Q: The target is a DUF721 domain-containing protein from Candidatus Kryptonia.

Target sequence: MRKKGPTLLGEVLIELLKELGIEHKVKEEMALSCWGEVVGPYIARVSFAERVENGVLYVKVENPSWKHHLFMLRREIIKKINDHLKSNAIKEIVFIDVGQNFKNKV

Starting binder: DLEELVAIVRRIKNGSPEEALEALFDLIDYFMNAMPDSPEVQRAGRIIRRRAEKKNRKKPLSKDEIKDFVASFLHVVLKELEKQ

Modelled complex:
Amino acid sequence: MRKKGPTLLGEVLIELLKELGIEHKVKEEMALSCWGEVVGPYIARVSFAERVENGVLYVKVENPSWKHHLFMLRREIIKKINDHLKSNAIKEIVFIDVGQNFKNKV
Amino acid sequence: DLEELVAIVRRIKNGSPEEALEALFDLIDYFMNAMPDSPEVQRAGRIIRRRAEKKNRKKPLSKDEIKDFVASFLHVVLKELEKQ
């Protein structure tokens, strides 16, 4: 079956991820990359999604005020991330104070 | 074209850790060549290769760790393909 267009490679790649058993890992990585879209530009400037481990998203936050604010919103954020990914890859968010180094990167 | 990609993935799936690591690098090269105009894929390819090489020099990578690197790279590729 041959289709002309940019989605053919994507469709084949998705099947290959399933064969490798890493589709879940890829969705976790996608959760990291969508942080800014989900939370918006103001929150993205004061936070950074660092990693996912076993469905737990670790987010570095610039200061304690933002850490508290985002914690109060965590259920809504989890829902938005999972809705964005059409999955339930993220089960929990842990907010971490940045030490001396803060990276606000998308 | 796609036959090459499928062969690379089979080596990751079925090969030894050493064969899977070589296939990871071939996978990175495959997409960097297929998507030369994507700065995101080019950057991801360089970063993931560097990290995998560094970590493998400290301690040989397991297949599961190699699959983690594959996932880290391929999520960028999929995201960039969706933009088109």

A: All structures and binding outcomes here are computed predictions, and none has been measured.

Q: What happens to binding with K to L at position 13, A to L at 71 and E to G at 82?

A: It is predicted to get far weaker. Binder K13 originally touches target E19 and L20, while A71 nestles against target K25 and V26. Leucine may crowd that spot, but the variant has no reliable placement to show it.

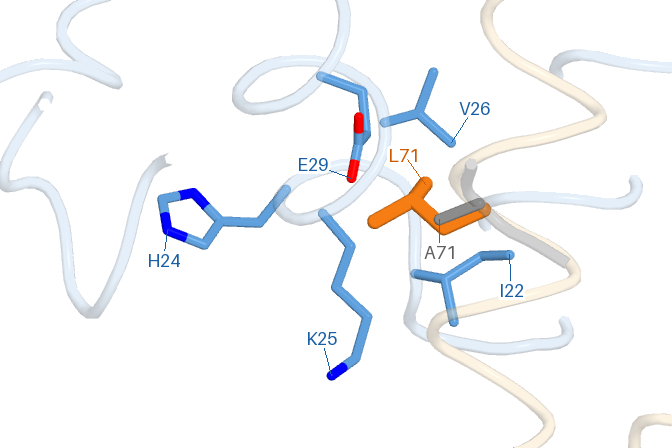
A to L at 71, overlaid on the earlier pose near target K25 and V26, with the old side chain gray, the new orange and target residues blue. These views use one predicted model apiece and draw its polar contacts as dashes; the discussion ignores those that don't recur across predictions.

Q: Would K to W at position 67, K to T at 79 and E to F at 82 bind less well than the running best?

A: Yes, far less well in the model. Binder K67 starts against target I22, and K79 hydrogen-bonds to target S33. The variant docks too uncertainly to reveal a cause.

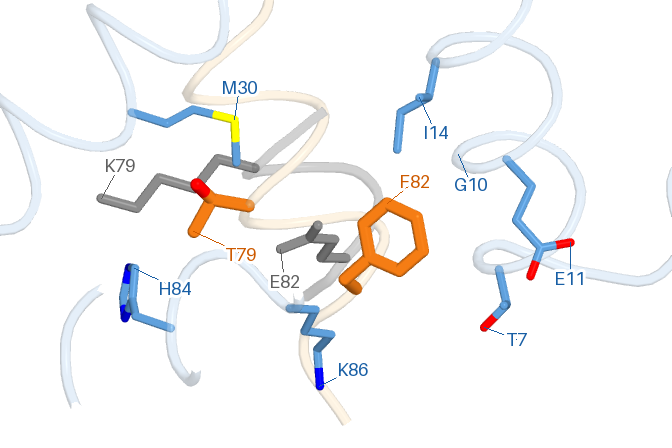
E to F at 82 and K to T at 79, with target I14 and M30.

Q: Evaluate L to F at position 74 and H to G at 75: better, worse or equivalent?

A: Worse, by prediction. Binder F74 keeps leucine's contacts with target L13 and L17, while glycine gives up histidine's packing against target E29 and M30. Neither mutation is tested alone.

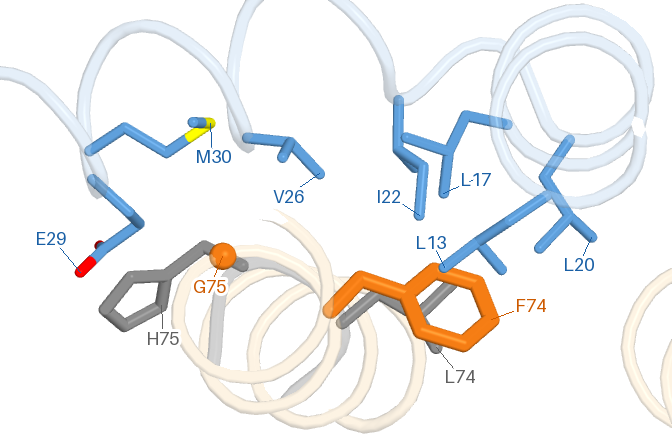
L to F at 74 and H to G at 75, with target L13, L17, E29 and M30.

Q: What happens with D to W at position 64 and S to H at 72?

A: Predicted binding weakens. Binder position 64 has no lasting target contact either way, and H72 retains serine's hydrogen bond to target E29 while adding packing. The contacts don't explain the loss.

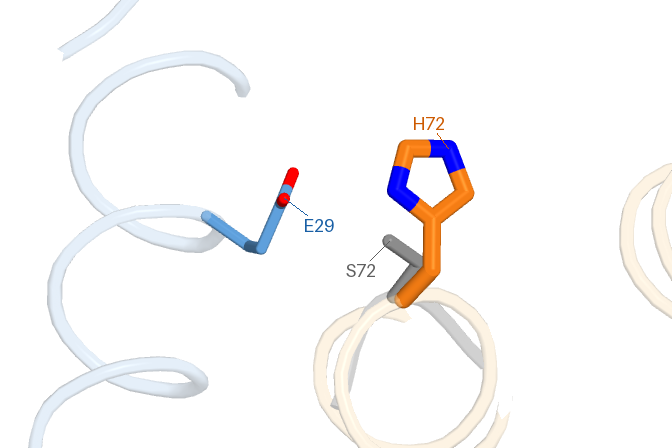
S to H at 72, with target E29.

Q: Would S to K at position 72, H to G at 75 and K to V at 79 bind less well?

A: No, it is predicted to bind better and becomes the running best. Binder K72 replaces a hydrogen bond to target E29 with a salt bridge. V79 trades hydrogen bonds to target S33 for packing against M30, S33 and C34, while G75 only grazes the surface. Charge pairing and nonpolar packing plausibly help, though credit is shared.

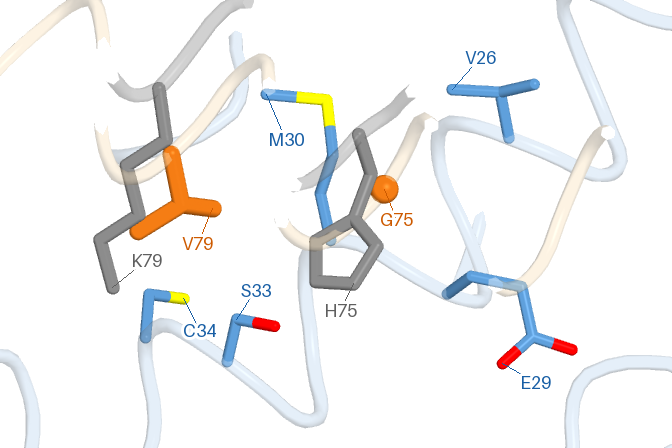
H to G at 75 and K to V at 79, with target M30, S33 and C34.

Q: How do you rate K to G at position 59 and L to F at 74?

A: A better predicted binder, so both carry forward. Binder position 59, in a loop, makes no stable contact. L74 now touches only target L13, whereas phenylalanine also reaches L17 and V26, perhaps filling that hydrophobic patch better. The binder's G75 backbone gains a hydrogen bond to target S33.

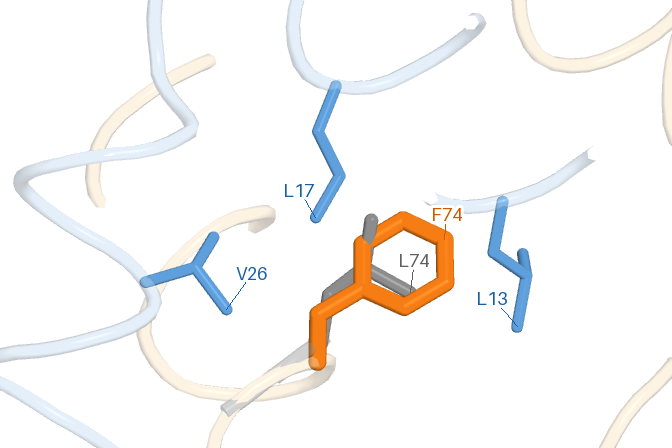
L to F at 74, with target L13, L17 and V26.

Q: What do K to M at position 72, V to L at 79 and E to N at 82 do?

A: Modelled binding gets much weaker. Binder M72 still touches target E29 but cannot form a salt bridge, and G75's hydrogen bond disappears. Positions 79 and 82 keep similar contacts, so the lost polar interactions are the likelier cause.

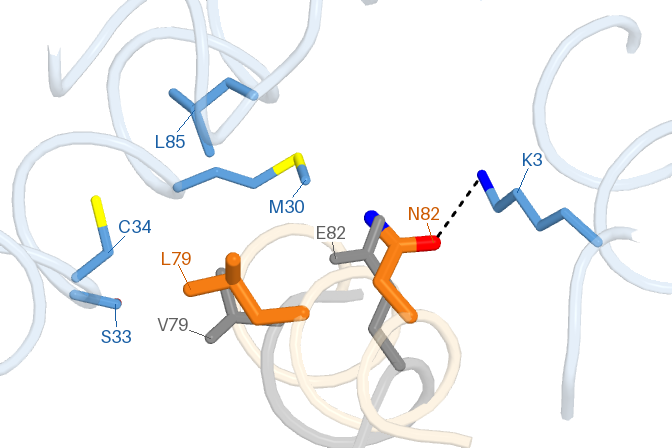
V to L at 79 and E to N at 82, with target M30 and S33.

Q: Would D to E at position 1, L to M at 2 and I to P at 12 bind less well?

A: Yes, according to the prediction. Binder position 1 stays uninvolved, and M2 keeps target V12 but loses L8. P12 loses isoleucine's contact with target L20, and proline may also disturb the first helix.

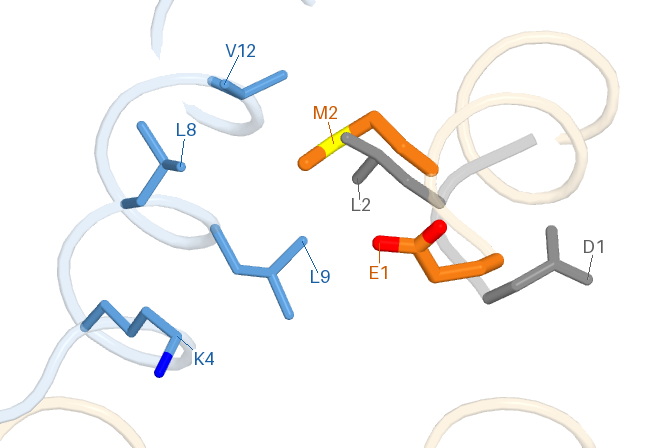
L to M at 2 and D to E at 1, with target L8 and V12.

Q: Better, worse or equivalent: L to F at position 78 and Q to W at 84?

A: Predicted to be worse. Binder F78 adds target I14, L17 and V26 to leucine's L13 and M30, but A71 loses target V26. Position 84 makes no sustained contact. The ring may crowd the interface despite touching more of it.

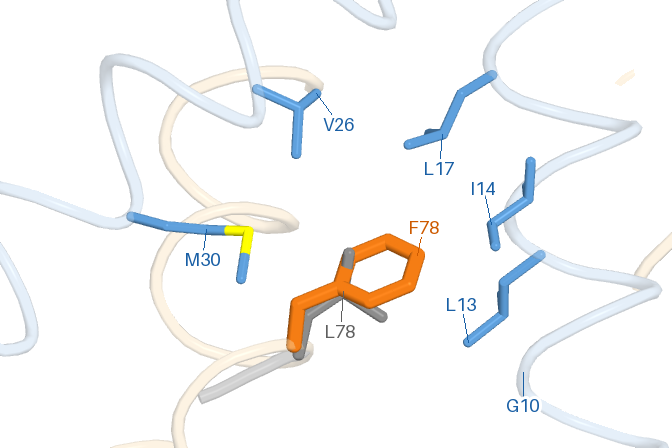
L to F at 78, with target L13, I14, L17, V26 and M30.

Q: What happens with L to I at position 5, E to A at 18 and E to P at 82?

A: Predicted binding improves, making this the running best. Binder position 5 switches from target L16 to L13, and V79 regains target C34. Neither A18 nor P82 holds a contact. Repacking or shedding two negative charges could help, but these effects aren't separated.

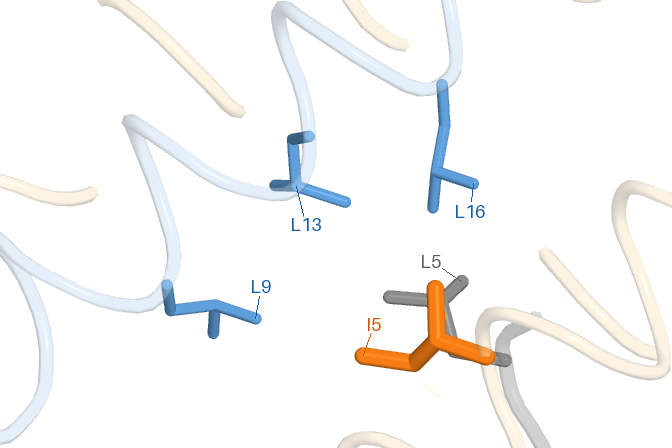
L to I at 5, with target L13 and L16.

Q: Would G to W at position 75 and L to D at 81 bind less well?

A: Yes, much less well, with no dependable predicted pose. Binder G75 lies close enough to hydrogen-bond to target S33, leaving perhaps too little room for tryptophan. Aspartate puts a charge where binder L81 meets nonpolar target L9. Either could be responsible.

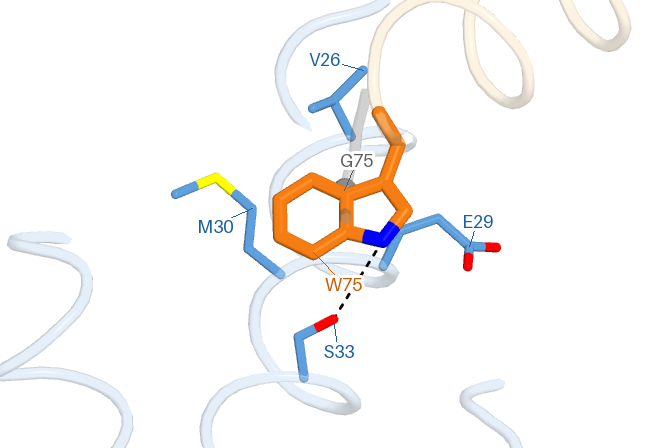
G to W at 75, with target E29, M30 and S33.

Q: Evaluate L to G at position 2, V to L at 9 and Q to D at 84.

A: A worse binder in the model. Glycine abandons target V12, and the new leucine keeps target L16 but loses L20. Position 84 stays unengaged. Binder R10's salt bridge to target E19 also goes, suggesting a looser first helix.

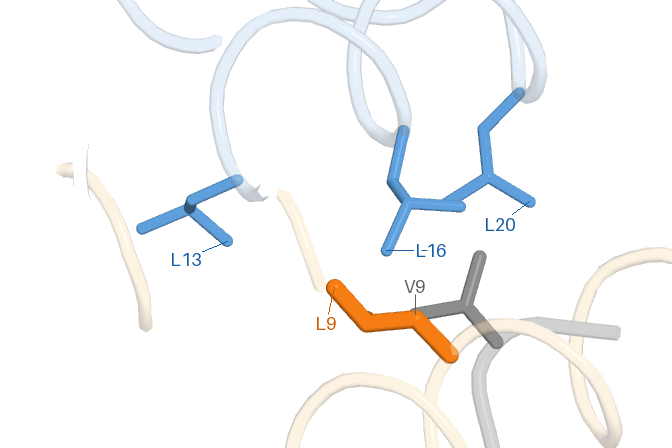
V to L at 9, with target L16 and L20.

Q: What happens with D to S at position 1 and Y to W at 30?

A: Predicted binding is roughly unchanged, so the running best stays. Neither binder position engages the target, before or after. Binder R10's salt bridge is lost again, so it may be dispensable.

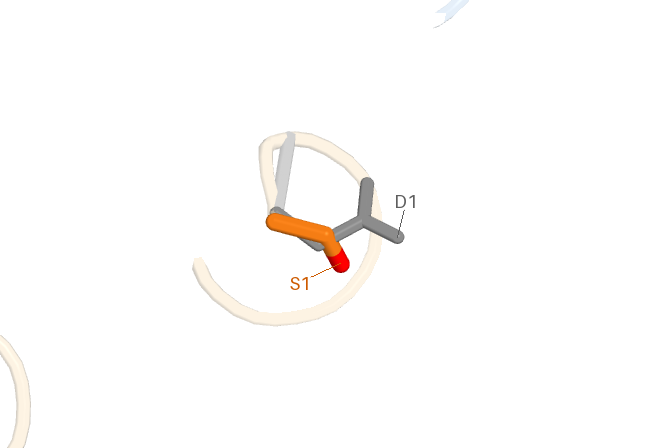
D to S at 1, with no target residue close enough to draw.

Q: Would I to R at position 5, V to I at 70 and K to H at 72 bind less well?

A: Yes, that is the prediction. Binder R5 loses isoleucine's packing on target L13, and H72 reduces the salt bridge with target E29 to a hydrogen bond. Either may matter, while position 70 still meets target I22.

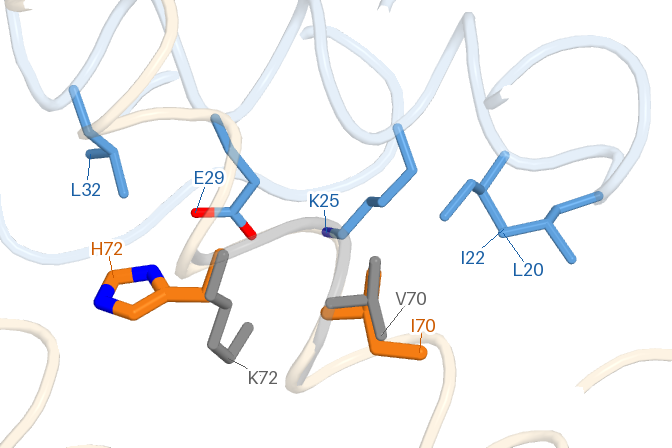
K to H at 72 and V to I at 70, with target I22 and E29.

Q: How do you rate Y to W at position 30, Q to N at 42 and F to L at 74?

A: Equivalent by prediction, and not kept. Binder L74 merely brushes target L17 and V26, and position 42 stays uninvolved. Binder W30, L2 and F31 gain contact with target L9, possibly offsetting the lost ring.

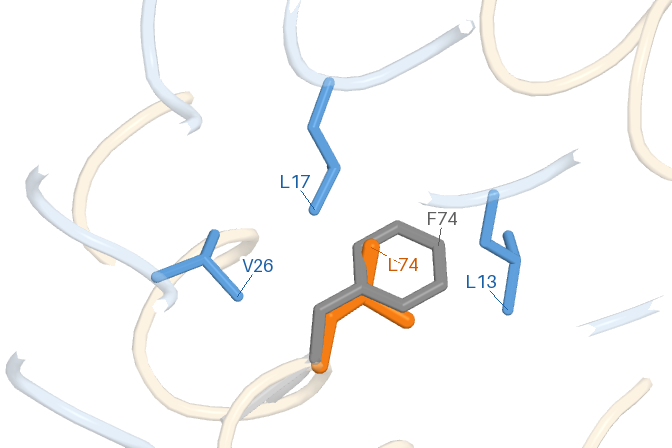
F to L at 74, with target L13, L17 and V26.

Q: What do K to R at position 13, K to I at 72 and L to R at 78 do?

A: Predicted binding falls sharply, and the pose shifts. Binder R78 leaves target L13 and forms a salt bridge with E37. I72 loses the bridge to target E29, and R13 moves from target L20 to E19. The new charge pair apparently cannot compensate.

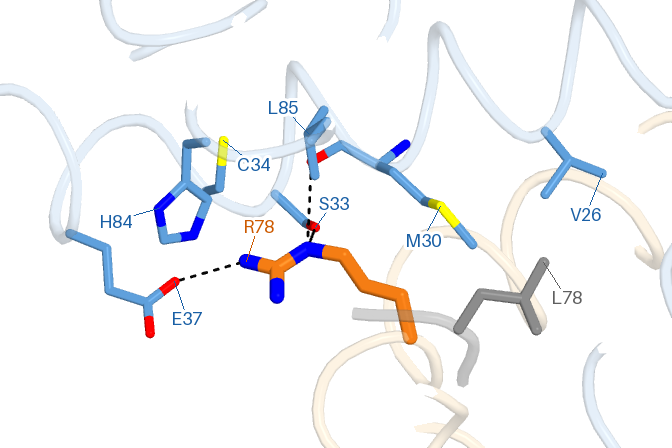
L to R at 78, with target M30, S33, C34 and E37.

Q: Would Y to W at position 30 and M to A at 32 bind less well?

A: No, about as well in the model, so the running best stays. Binder W30 picks up target L9 without evident benefit, and position 32 has no lasting contact either way.

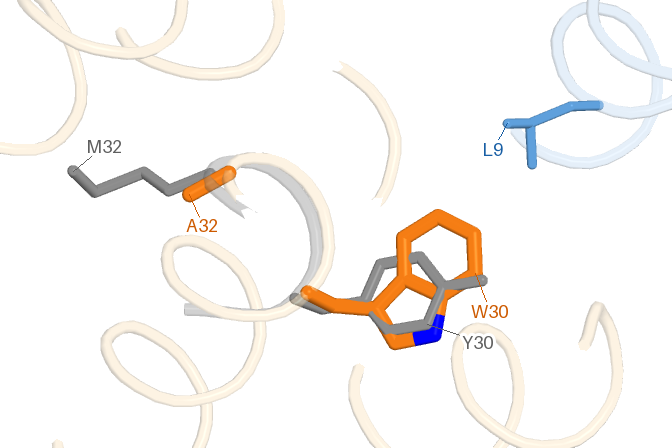
Y to W at 30 and M to A at 32, with target L9.

Q: Evaluate K to Y at position 13, D to N at 68 and L to M at 81.

A: Far worse, by prediction. Binder Y13 adds target E19 to L20, N68 removes a negative charge near target E29, and M81 adds target L13 to L9. These seemingly favorable contacts don't explain the drop.

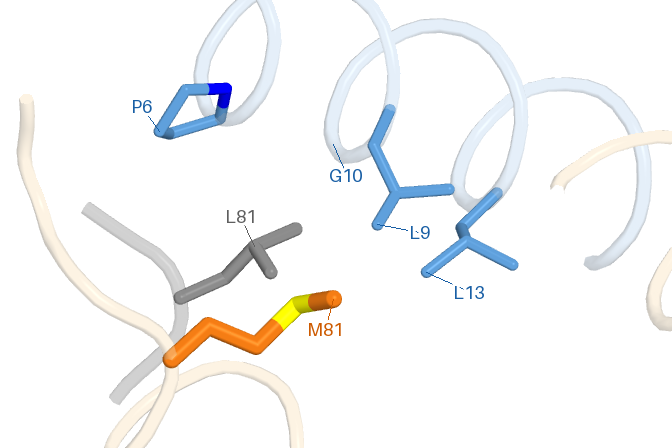
L to M at 81, with target L9 and L13.

Q: Which design is best overall?

A: The one from step 10, predicted to bind far better than the start. It carries I5, A18, G59, K72, F74, G75, V79 and P82.

Final binder: DLEEIVAIVRRIKNGSPAEALEALFDLIDYFMNAMPDSPEVQRAGRIIRRRAEKKNRKGPLSKDEIKDFVAKFFGVVLVELPKQ

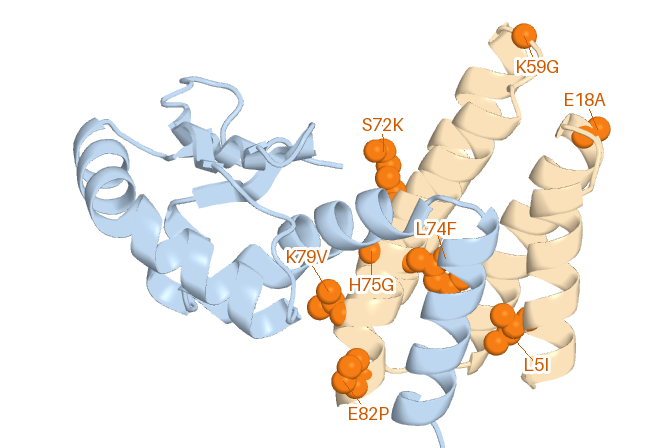
The final complex, target pale blue and binder pale orange, with side chains that differ from the start as orange spheres.

Q: What does this target want from a binder?

A: The predictions favor nonpolar side chains on the binder's first and fourth helices. Binder L2, I5, V6, V9 and I12 cover target V12, L13, L16 and L20. Binder V70, A71, F74, L78, V79 and L81 cover target L9, L13, L17, I22, V26 and M30, with leucine at 74 tolerated alongside W30. They also favor lysine at 72, paired with target E29, and glycine at 75 in that company, its backbone bonded to target S33.

They argue against bulk at binder positions 71, 75 and 78, charges at 5, 78 and 81, proline at 12, and replacing K13 or K72. Each warning comes from combined mutations, so none convicts a single residue.